The target is a type II toxin-antitoxin system death-on-curing family toxin from Pseudomonadota.

Target sequence: MHHKIETVEVEGNWYNTEKATDFVVSSFKELSIEEISNINKSYGGSHTLTDEIGTILANMSYRENFYDKIAVAIRDIAGRHLFNDGNKRTAQTVVEQLVNKNNMNLSPVQIRKVIDDVATGKLREIEDISRALKYEK

Starting minibinder sequence: SLLEHFKEEGGSEESLKILKEFQDKAQKESKKEKPDKQKLLKEGAKAAKKTGDPLAVIVVLAIIINFFN

A model of the two together, with the target as the first chain:
């Protein structure tokens, strides 16, 4: 079970994490619906099958931590077969661009390994996908 | 990104360097099988105090949320 930090003691003072959560939300650099659509078109796709791109972005926004946001993107694009074609390559490029835009460190090789495991059904739940993204072998 | 947003909110280059070092530590810790969140909170409090910037405590907490919440 994922335990969120809602209050924390720092140097004898207690803090509500609400302002910090607001800071995280304000700092996150997203991809637009158009950017994701264009990435998929470059890999031979033409339309969505299982959801709307905007719903994927909304699902990501409900997650606070970066790895969970990326896990949602992988699950919804590659695991749930969002597009008619190019889903694994679309998921890879989307995640790589999010990693770059947010100045994060996550190797393309690890991203591909996780995407493959999600696409084949070896990983399904956000918690498991997120953990796999963190753990590099 | 968190540190770009900190700079946009008026964070100094000196404070940015300190918080960058903390962010790198937090990310490395987040990749461990058994992360020590309490150790990070202590290190983050020390980093925030070193900056003297009143926003820095919020940024330290945001970094932890970004990797752990």
């Amino acid at each position: 079970m994922h335990h969120k930090i809602e209050t924390v003691e720092v140097e004898g003072n207690w803090y509500n994490t609400e302002k910090a959560t607001d800071f995280v939300v304000s700092s996150f650099k997203e991809l637009s619906i158009e950017e994701i659509s264009n990435i998929n078109k470059s890999y031979g796709g033409s339309h969505t099958l299982t959801d709307e791109i905007g719903t994927i972005l909304a699902n990501m926004s409900y997650r606070e931590n970066f790895y969970d946001k990326i896990a949602v993107a992988i699950r919804d694009i590659a695991g749930r077969h969002l597009f008619n074609d190019g889903n694994k390559r679309t998921a890879q490029t989307v995640v790589e661009q999010l990693v770059n835009k947010n100045n994060m460190n996550l190797s393309p090789v690890q991203i591909r390994k996780v995407i493959d495991d999600v696409a084949t059904g070896k990983l399904r739940e956000i918690e498991d996908i997120s953990r796999a993204l963190k753990y590099e072998k | 990104s968190l540190l770009e947003h900190f700079k946009e909110e008026g964070g100094s280059e000196e404070s940015l360097k300190i918080l960058k070092e903390f962010q790198d530590k937090a990310q490395k810790e987040s990749k461990k099988e058994k992360p020590d969140k309490q150790k990070l909170l202590k290190e983050g409090a020390k980093a925030a105090k070193k900056t003297g910037d009143p926003l820095a405590v919020i940024v330290v907490l945001a970094i932890i949320i970004n990797f752990f919440n």

All structures and binding outcomes here are computed predictions, not measurements.

Trial 1 makes the replacements Q27E, S30K and N69Q in the binder, and predicted affinity decreases sharply. In the starting design, Q27 hydrogen-bonds to the target's N105 backbone, S30 to its Y67, and N69 to its E64 and I5 backbone. The variant has no reliable pose. Glutamate cannot donate a hydrogen bond as glutamine can, which may matter, but no single replacement can be blamed. The starting design remains the current lead.

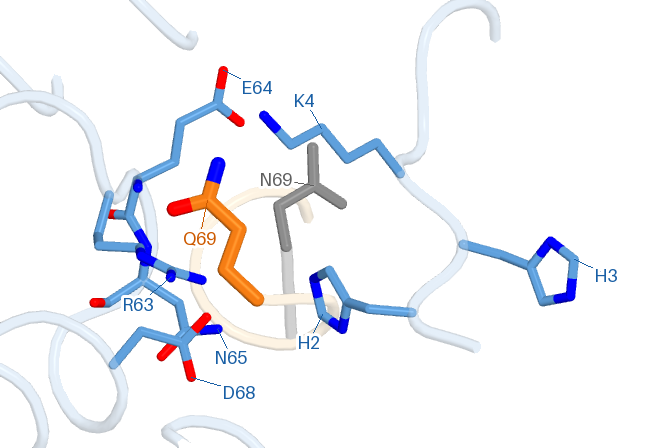
N69Q, overlaid on the earlier pose, near target K4, E64 and N65, with the old side chain gray, the new one orange and target residues blue. Here and below, any dashes link polar atoms that lie close in one sampled model; the text goes by what most predictions agree on, which may be fewer bonds.

Trial 2 combines I65A, N66K and N69Y, and the modelled interaction gets much weaker. In the current lead, I65 on the binder's fourth helix rests against target A20, V24 and E64, while N66 makes a backbone hydrogen bond with target F66. Alanine would fill less of that largely nonpolar patch, although the variant's placement is too uncertain to confirm this.

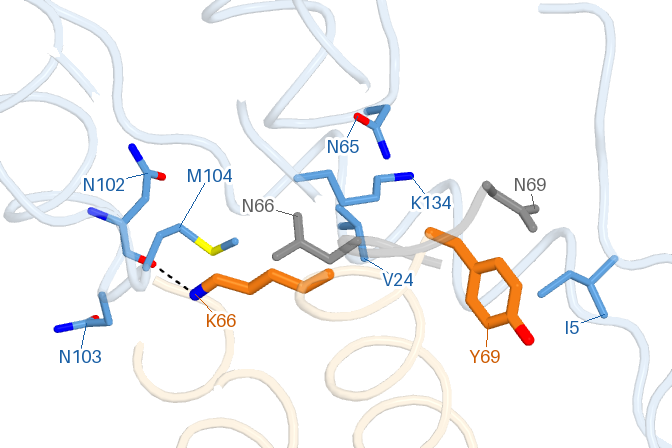
N69Y and N66K, with target residues including I5, V24, N65 and M104.

Trial 3 brings S1R, F6Y and L41F, with a large decrease in predicted affinity. The binder's S1 normally hydrogen-bonds to target S27 and N103, F6 only grazes target F23, and L41 meets target V8. Each new side chain is larger, so crowding is possible, but no dependable pose emerges to show it.

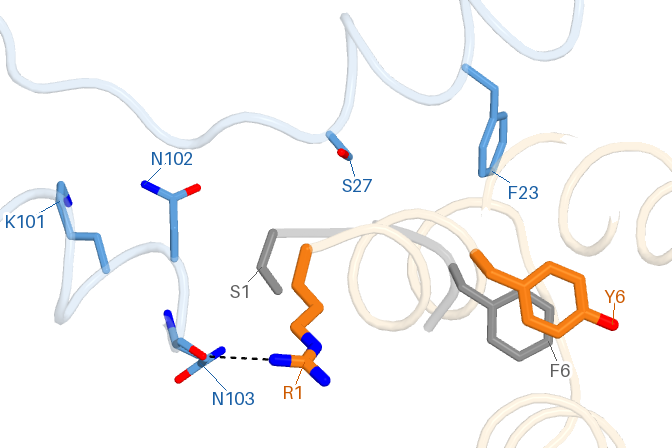
S1R and F6Y, with target F23, S27, N102 and N103.

In trial 4, V59A, L61A and A62Y leave the modelled interaction far weaker. All three lie on the fourth helix, where V59 touches target F23, L61 touches V8, and A62 sits against A20 and F23. The variant cannot be placed with confidence. Trimming two hydrophobic side chains while putting a ring in alanine's small space plausibly spoils the fit.

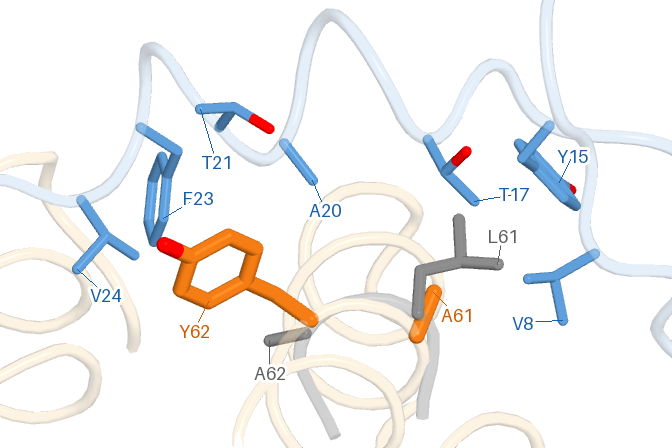
A62Y and L61A, with target V8, A20, F23 and V24.

Trial 5 introduces K31I, K37E and F68M, and predicted affinity decreases. On the binder's second helix, K31 hydrogen-bonds to the target's N105 backbone and lies against K134. Isoleucine keeps the K134 contact and reaches E136, but cannot make that bond. Binder positions 37 and 68 stay peripheral. Elsewhere, binder N66 gains hydrogen bonds to target N65 and F66, while S30 loses its bond to target Y67. The lost bonds may outweigh the gains.

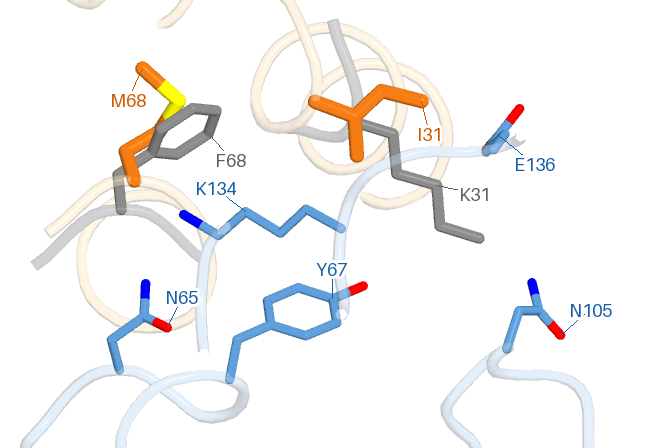
K31I and F68M, with target N65, Y67, N105, K134 and E136.

With L2Y, K31D and F67Y in trial 6, the modelled interaction gets much weaker. The binder's L2 ordinarily nestles against target F23, V24 and S27, and its F67 against target Y67 and M104. Both mostly hydrophobic sites are offered a polar hydroxyl, and position 31 reverses its charge. With no trustworthy pose, these effects cannot be separated.

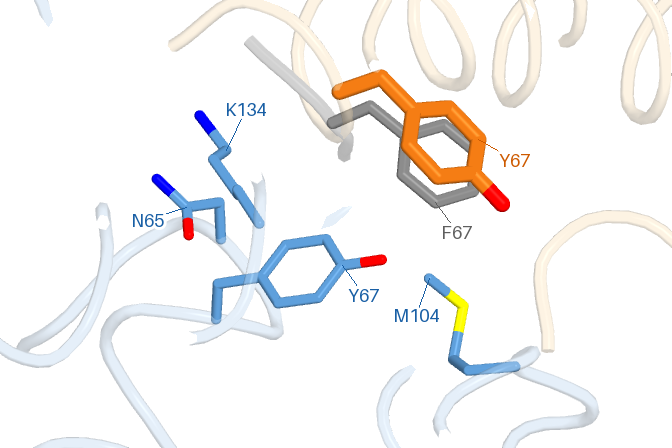
The binder's F67Y, with target N65, Y67, M104 and K134.

Trial 7 tests S30M alone, and predicted affinity decreases greatly. The serine's hydrogen bond to target Y67 gives way to methionine packing on Y67 and K134. Binder K31 loses contact with target K134, and I58 with target A20, though N66 gains a bond to the target's F66 backbone. A small polar residue seems to suit position 30, where a longer one may displace its neighbours.

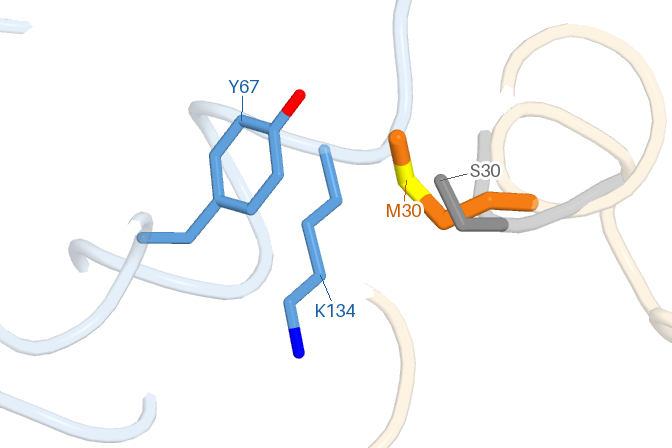
S30M, with target Y67 and K134.

Trial 8 isolates K31D, and the modelled interaction again gets far weaker, with no convincing pose. This replacement is therefore damaging even without its partners from trial 6. Aspartate is short and negatively charged, so it probably can neither replace lysine's bond to the target's N105 backbone nor offer much nonpolar surface to target K134.

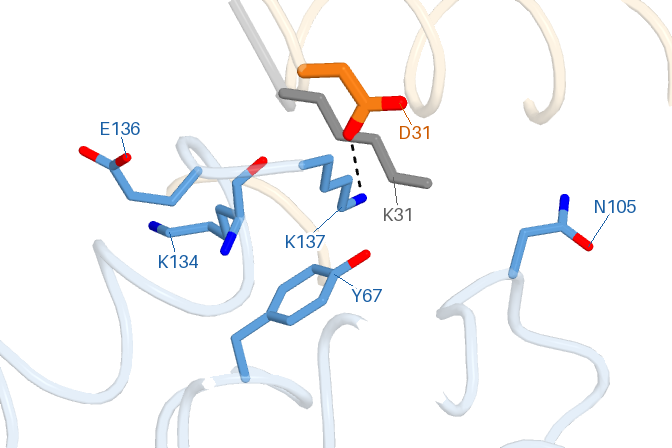
K31D, with target Y67, N105, K134 and E136.

Trial 9 joins S30Y, I65F and N66R, and predicted affinity decreases steeply. Tyrosine replaces the small serine that bonds to target Y67, phenylalanine enlarges the residue against target A20 and V24, and arginine brings a charge beside target F66. Excess bulk at position 30 would agree with trial 7, but the new contacts cannot be resolved.

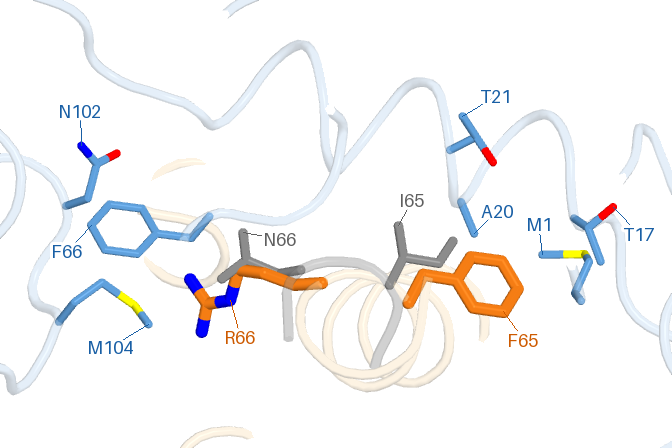
I65F and N66R, with target A20, T21, F66 and M104.

In trial 10, the single replacement N66F makes the modelled interaction weaker. The binder keeps its backbone hydrogen bond to target F66, and the new ring settles against target F28, F66 and M104. Binder H5 also gains a hydrogen bond to target S27. These contacts look favorable and do not explain the result, a reminder that added contact need not improve a prediction.

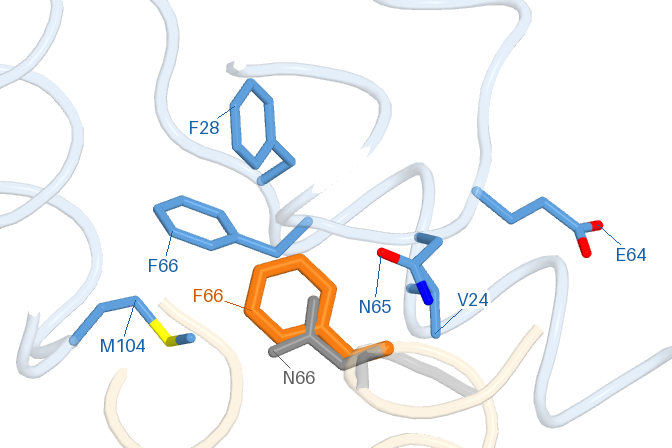
The binder's N66F, with target V24, F28, F66 and M104.

Trial 11 combines N66F with L2I and Q38K, and predicted affinity decreases. The ring at binder position 66 sits as in trial 10, and position 38 has no lasting target contact before or after. Isoleucine at position 2 retains target F23 and S27 but loses V24, perhaps because it branches closer to the backbone. Binder S1, K31 and A62 also lose packing on target N103, K134 and A20, respectively.

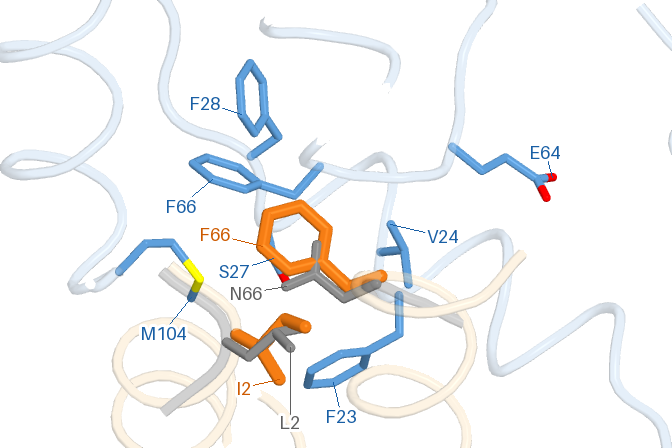
N66F and L2I, with target F23, V24, S27, F28, F66 and M104.

Trial 12 makes E8D, and predicted affinity is essentially unchanged. The binder's E8, on its first helix, only brushes target K29, and the shorter aspartate makes no persistent contact. That marginal contact apparently contributes little. The starting design is still the current lead.

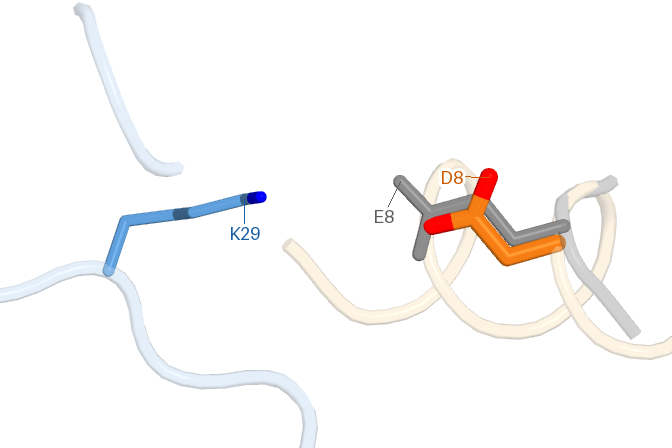
E8D, with target K29.

Trial 13 introduces E4L, E8W and L61W, and the modelled interaction gets much weaker. Leucine cannot reproduce the side-chain hydrogen bonding of E4, whose partner is target N103. Tryptophan adds considerable bulk both at peripheral position 8 and at position 61, beside target V8. The pose is too uncertain to say which matters.

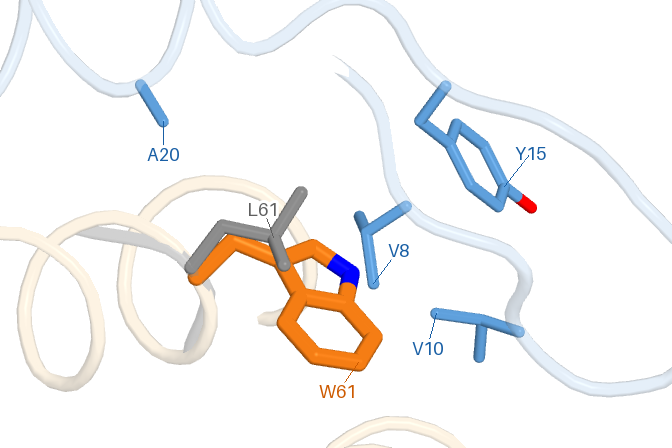
L61W, overlaid on the earlier pose, with target V8, V10, Y15 and A20.

Trial 14 applies Q27N, L61V and A62P, giving a large decrease in predicted affinity and no credible pose. The shorter side chains may fall short of target N105 and V8, their respective partners. Proline lacks the backbone NH that a helix relies on, so it could also distort the fourth helix where it meets target A20 and F23.

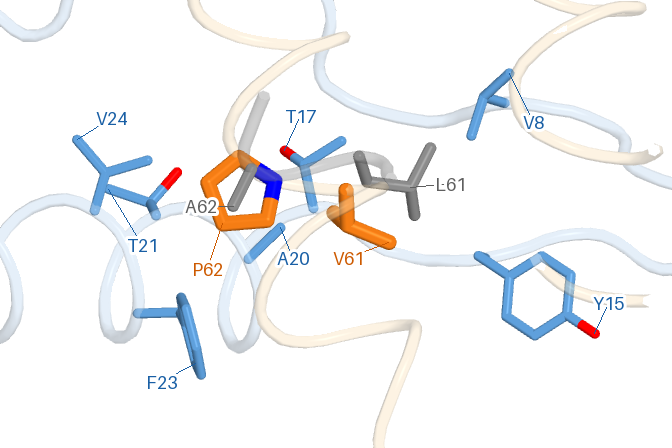
L61V and A62P, overlaid on the earlier pose, with target V8, A20, F23 and V24.

Trial 15 tests F6I alone, and the modelled interaction gets far weaker. The binder's F6 has only a glancing contact with target F23, too little to explain why the variant has no reliable pose. The ring may instead support the binder's own fold, or hold the first helix in place.

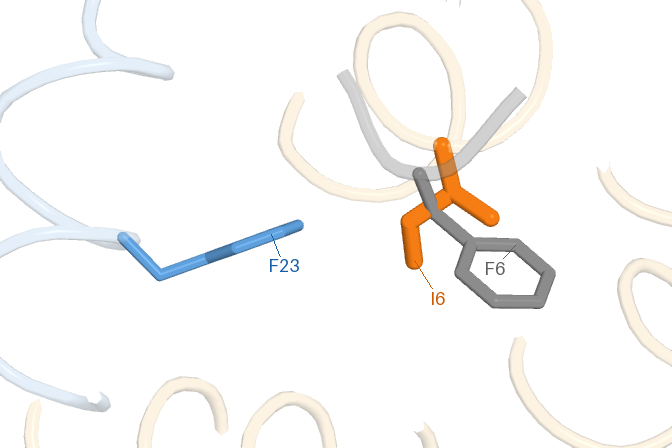
F6I, overlaid on the earlier pose, with target F23.

Trial 16 combines K31F, A45L and N66F, and predicted affinity increases. Binder F31 gives up lysine's hydrogen bond to target N105 but packs against L106 and K134, so that bond is evidently dispensable in this setting. On the third helix, A45 hardly reached target V10 and E11, whereas leucine lies against V10 and Y15. Binder F66 keeps its backbone bond and now meets target V24 as well as F28, F66 and M104. Binder K49 gains a hydrogen bond to target Y15, while L61 loses target V8.

Hydrophobic coverage of several separate patches is a plausible explanation. N66F alone lowered predicted affinity, so the gain seems to need one or both of its companions, but neither is tested alone. All three replacements are carried forward in the new current lead.

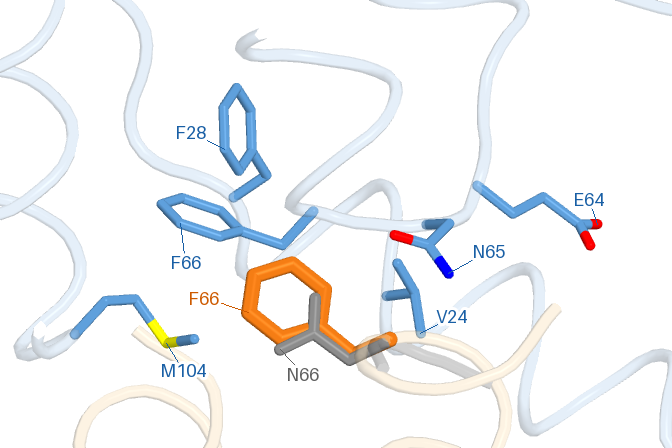
The binder's N66F, with target V24, F28, E64, F66 and M104.

Trial 17 adds F67L, and the modelled interaction gets stronger. Like the phenylalanine before it, leucine packs on target Y67 and makes a backbone hydrogen bond to target N65. It no longer touches target M104, which binder Q23 now contacts, and binder L41 loses target V8. The smaller hydrophobic side chain may ease crowding beside the ring at binder position 66. This variant becomes the current lead.

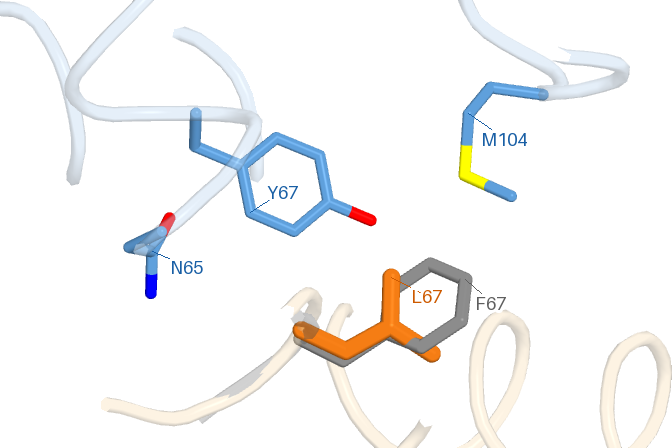
The binder's F67L, with target N65, Y67 and M104.

Trial 18 makes V57M, and predicted affinity stays about the same. Valine and methionine both rest against target Y15. Binder K49 loses its hydrogen bond and packing with that tyrosine, and E33 loses target Y135, suggesting that these contacts are not decisive. The replacement is not kept.

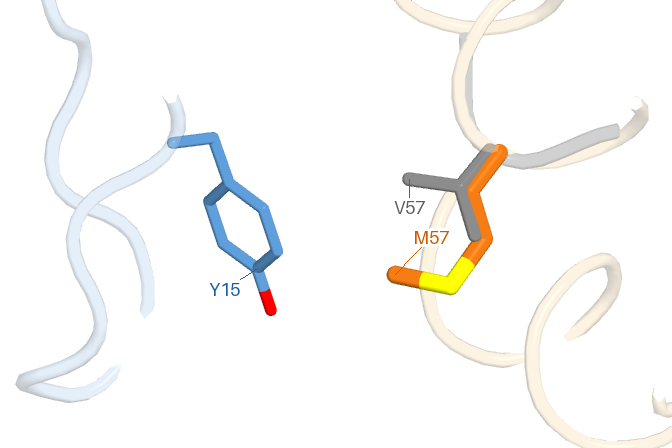
V57M, with target Y15.

The best design overall comes from trial 17. It carries K31F, A45L, N66F and F67L, and its predicted affinity is far higher than that of the starting design, with a confidently modelled interface.

Final minibinder sequence: SLLEHFKEEGGSEESLKILKEFQDKAQKESFKEKPDKQKLLKEGLKAAKKTGDPLAVIVVLAIIIFLFN

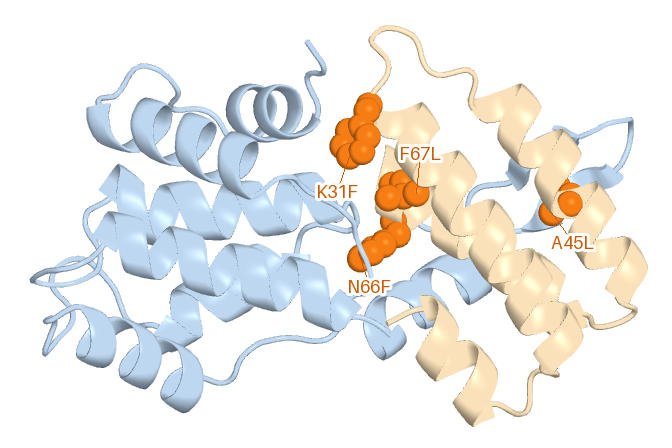
The final complex, with the target pale blue, the binder pale orange and the side chains that differ from the start as orange spheres.

The predictions favor a hydrophobic centre built on the binder's fourth helix. Binder L55, I58, V59, a small A62 and I65 cover the target surface around A20, F23 and V24, joined by L2 from the first helix. Next to them, phenylalanine at binder position 66 meets target V24, F28, F66 and M104, though it is favored only in company with F31 and L45. In that setting, leucine is preferred to phenylalanine at position 67, against target Y67.

On the flanks, the best prediction has an aromatic ring at binder position 31, against target Y67, L106 and K134, and leucine at 45, against target V10 and Y15. Position 57 accepts valine or methionine. Polar residues complete the interface: binder S1 and H5 bond to target S27, Q23 and Q27 to the target backbone at N103 and N105, and a small S30 to target Y67.

The predictions most clearly disfavor methionine at binder position 30, aspartate at 31 and isoleucine in place of F6. Bulk or proline at 62, and size changes at 61 or 65, also call for caution, although these appear only in combined replacements.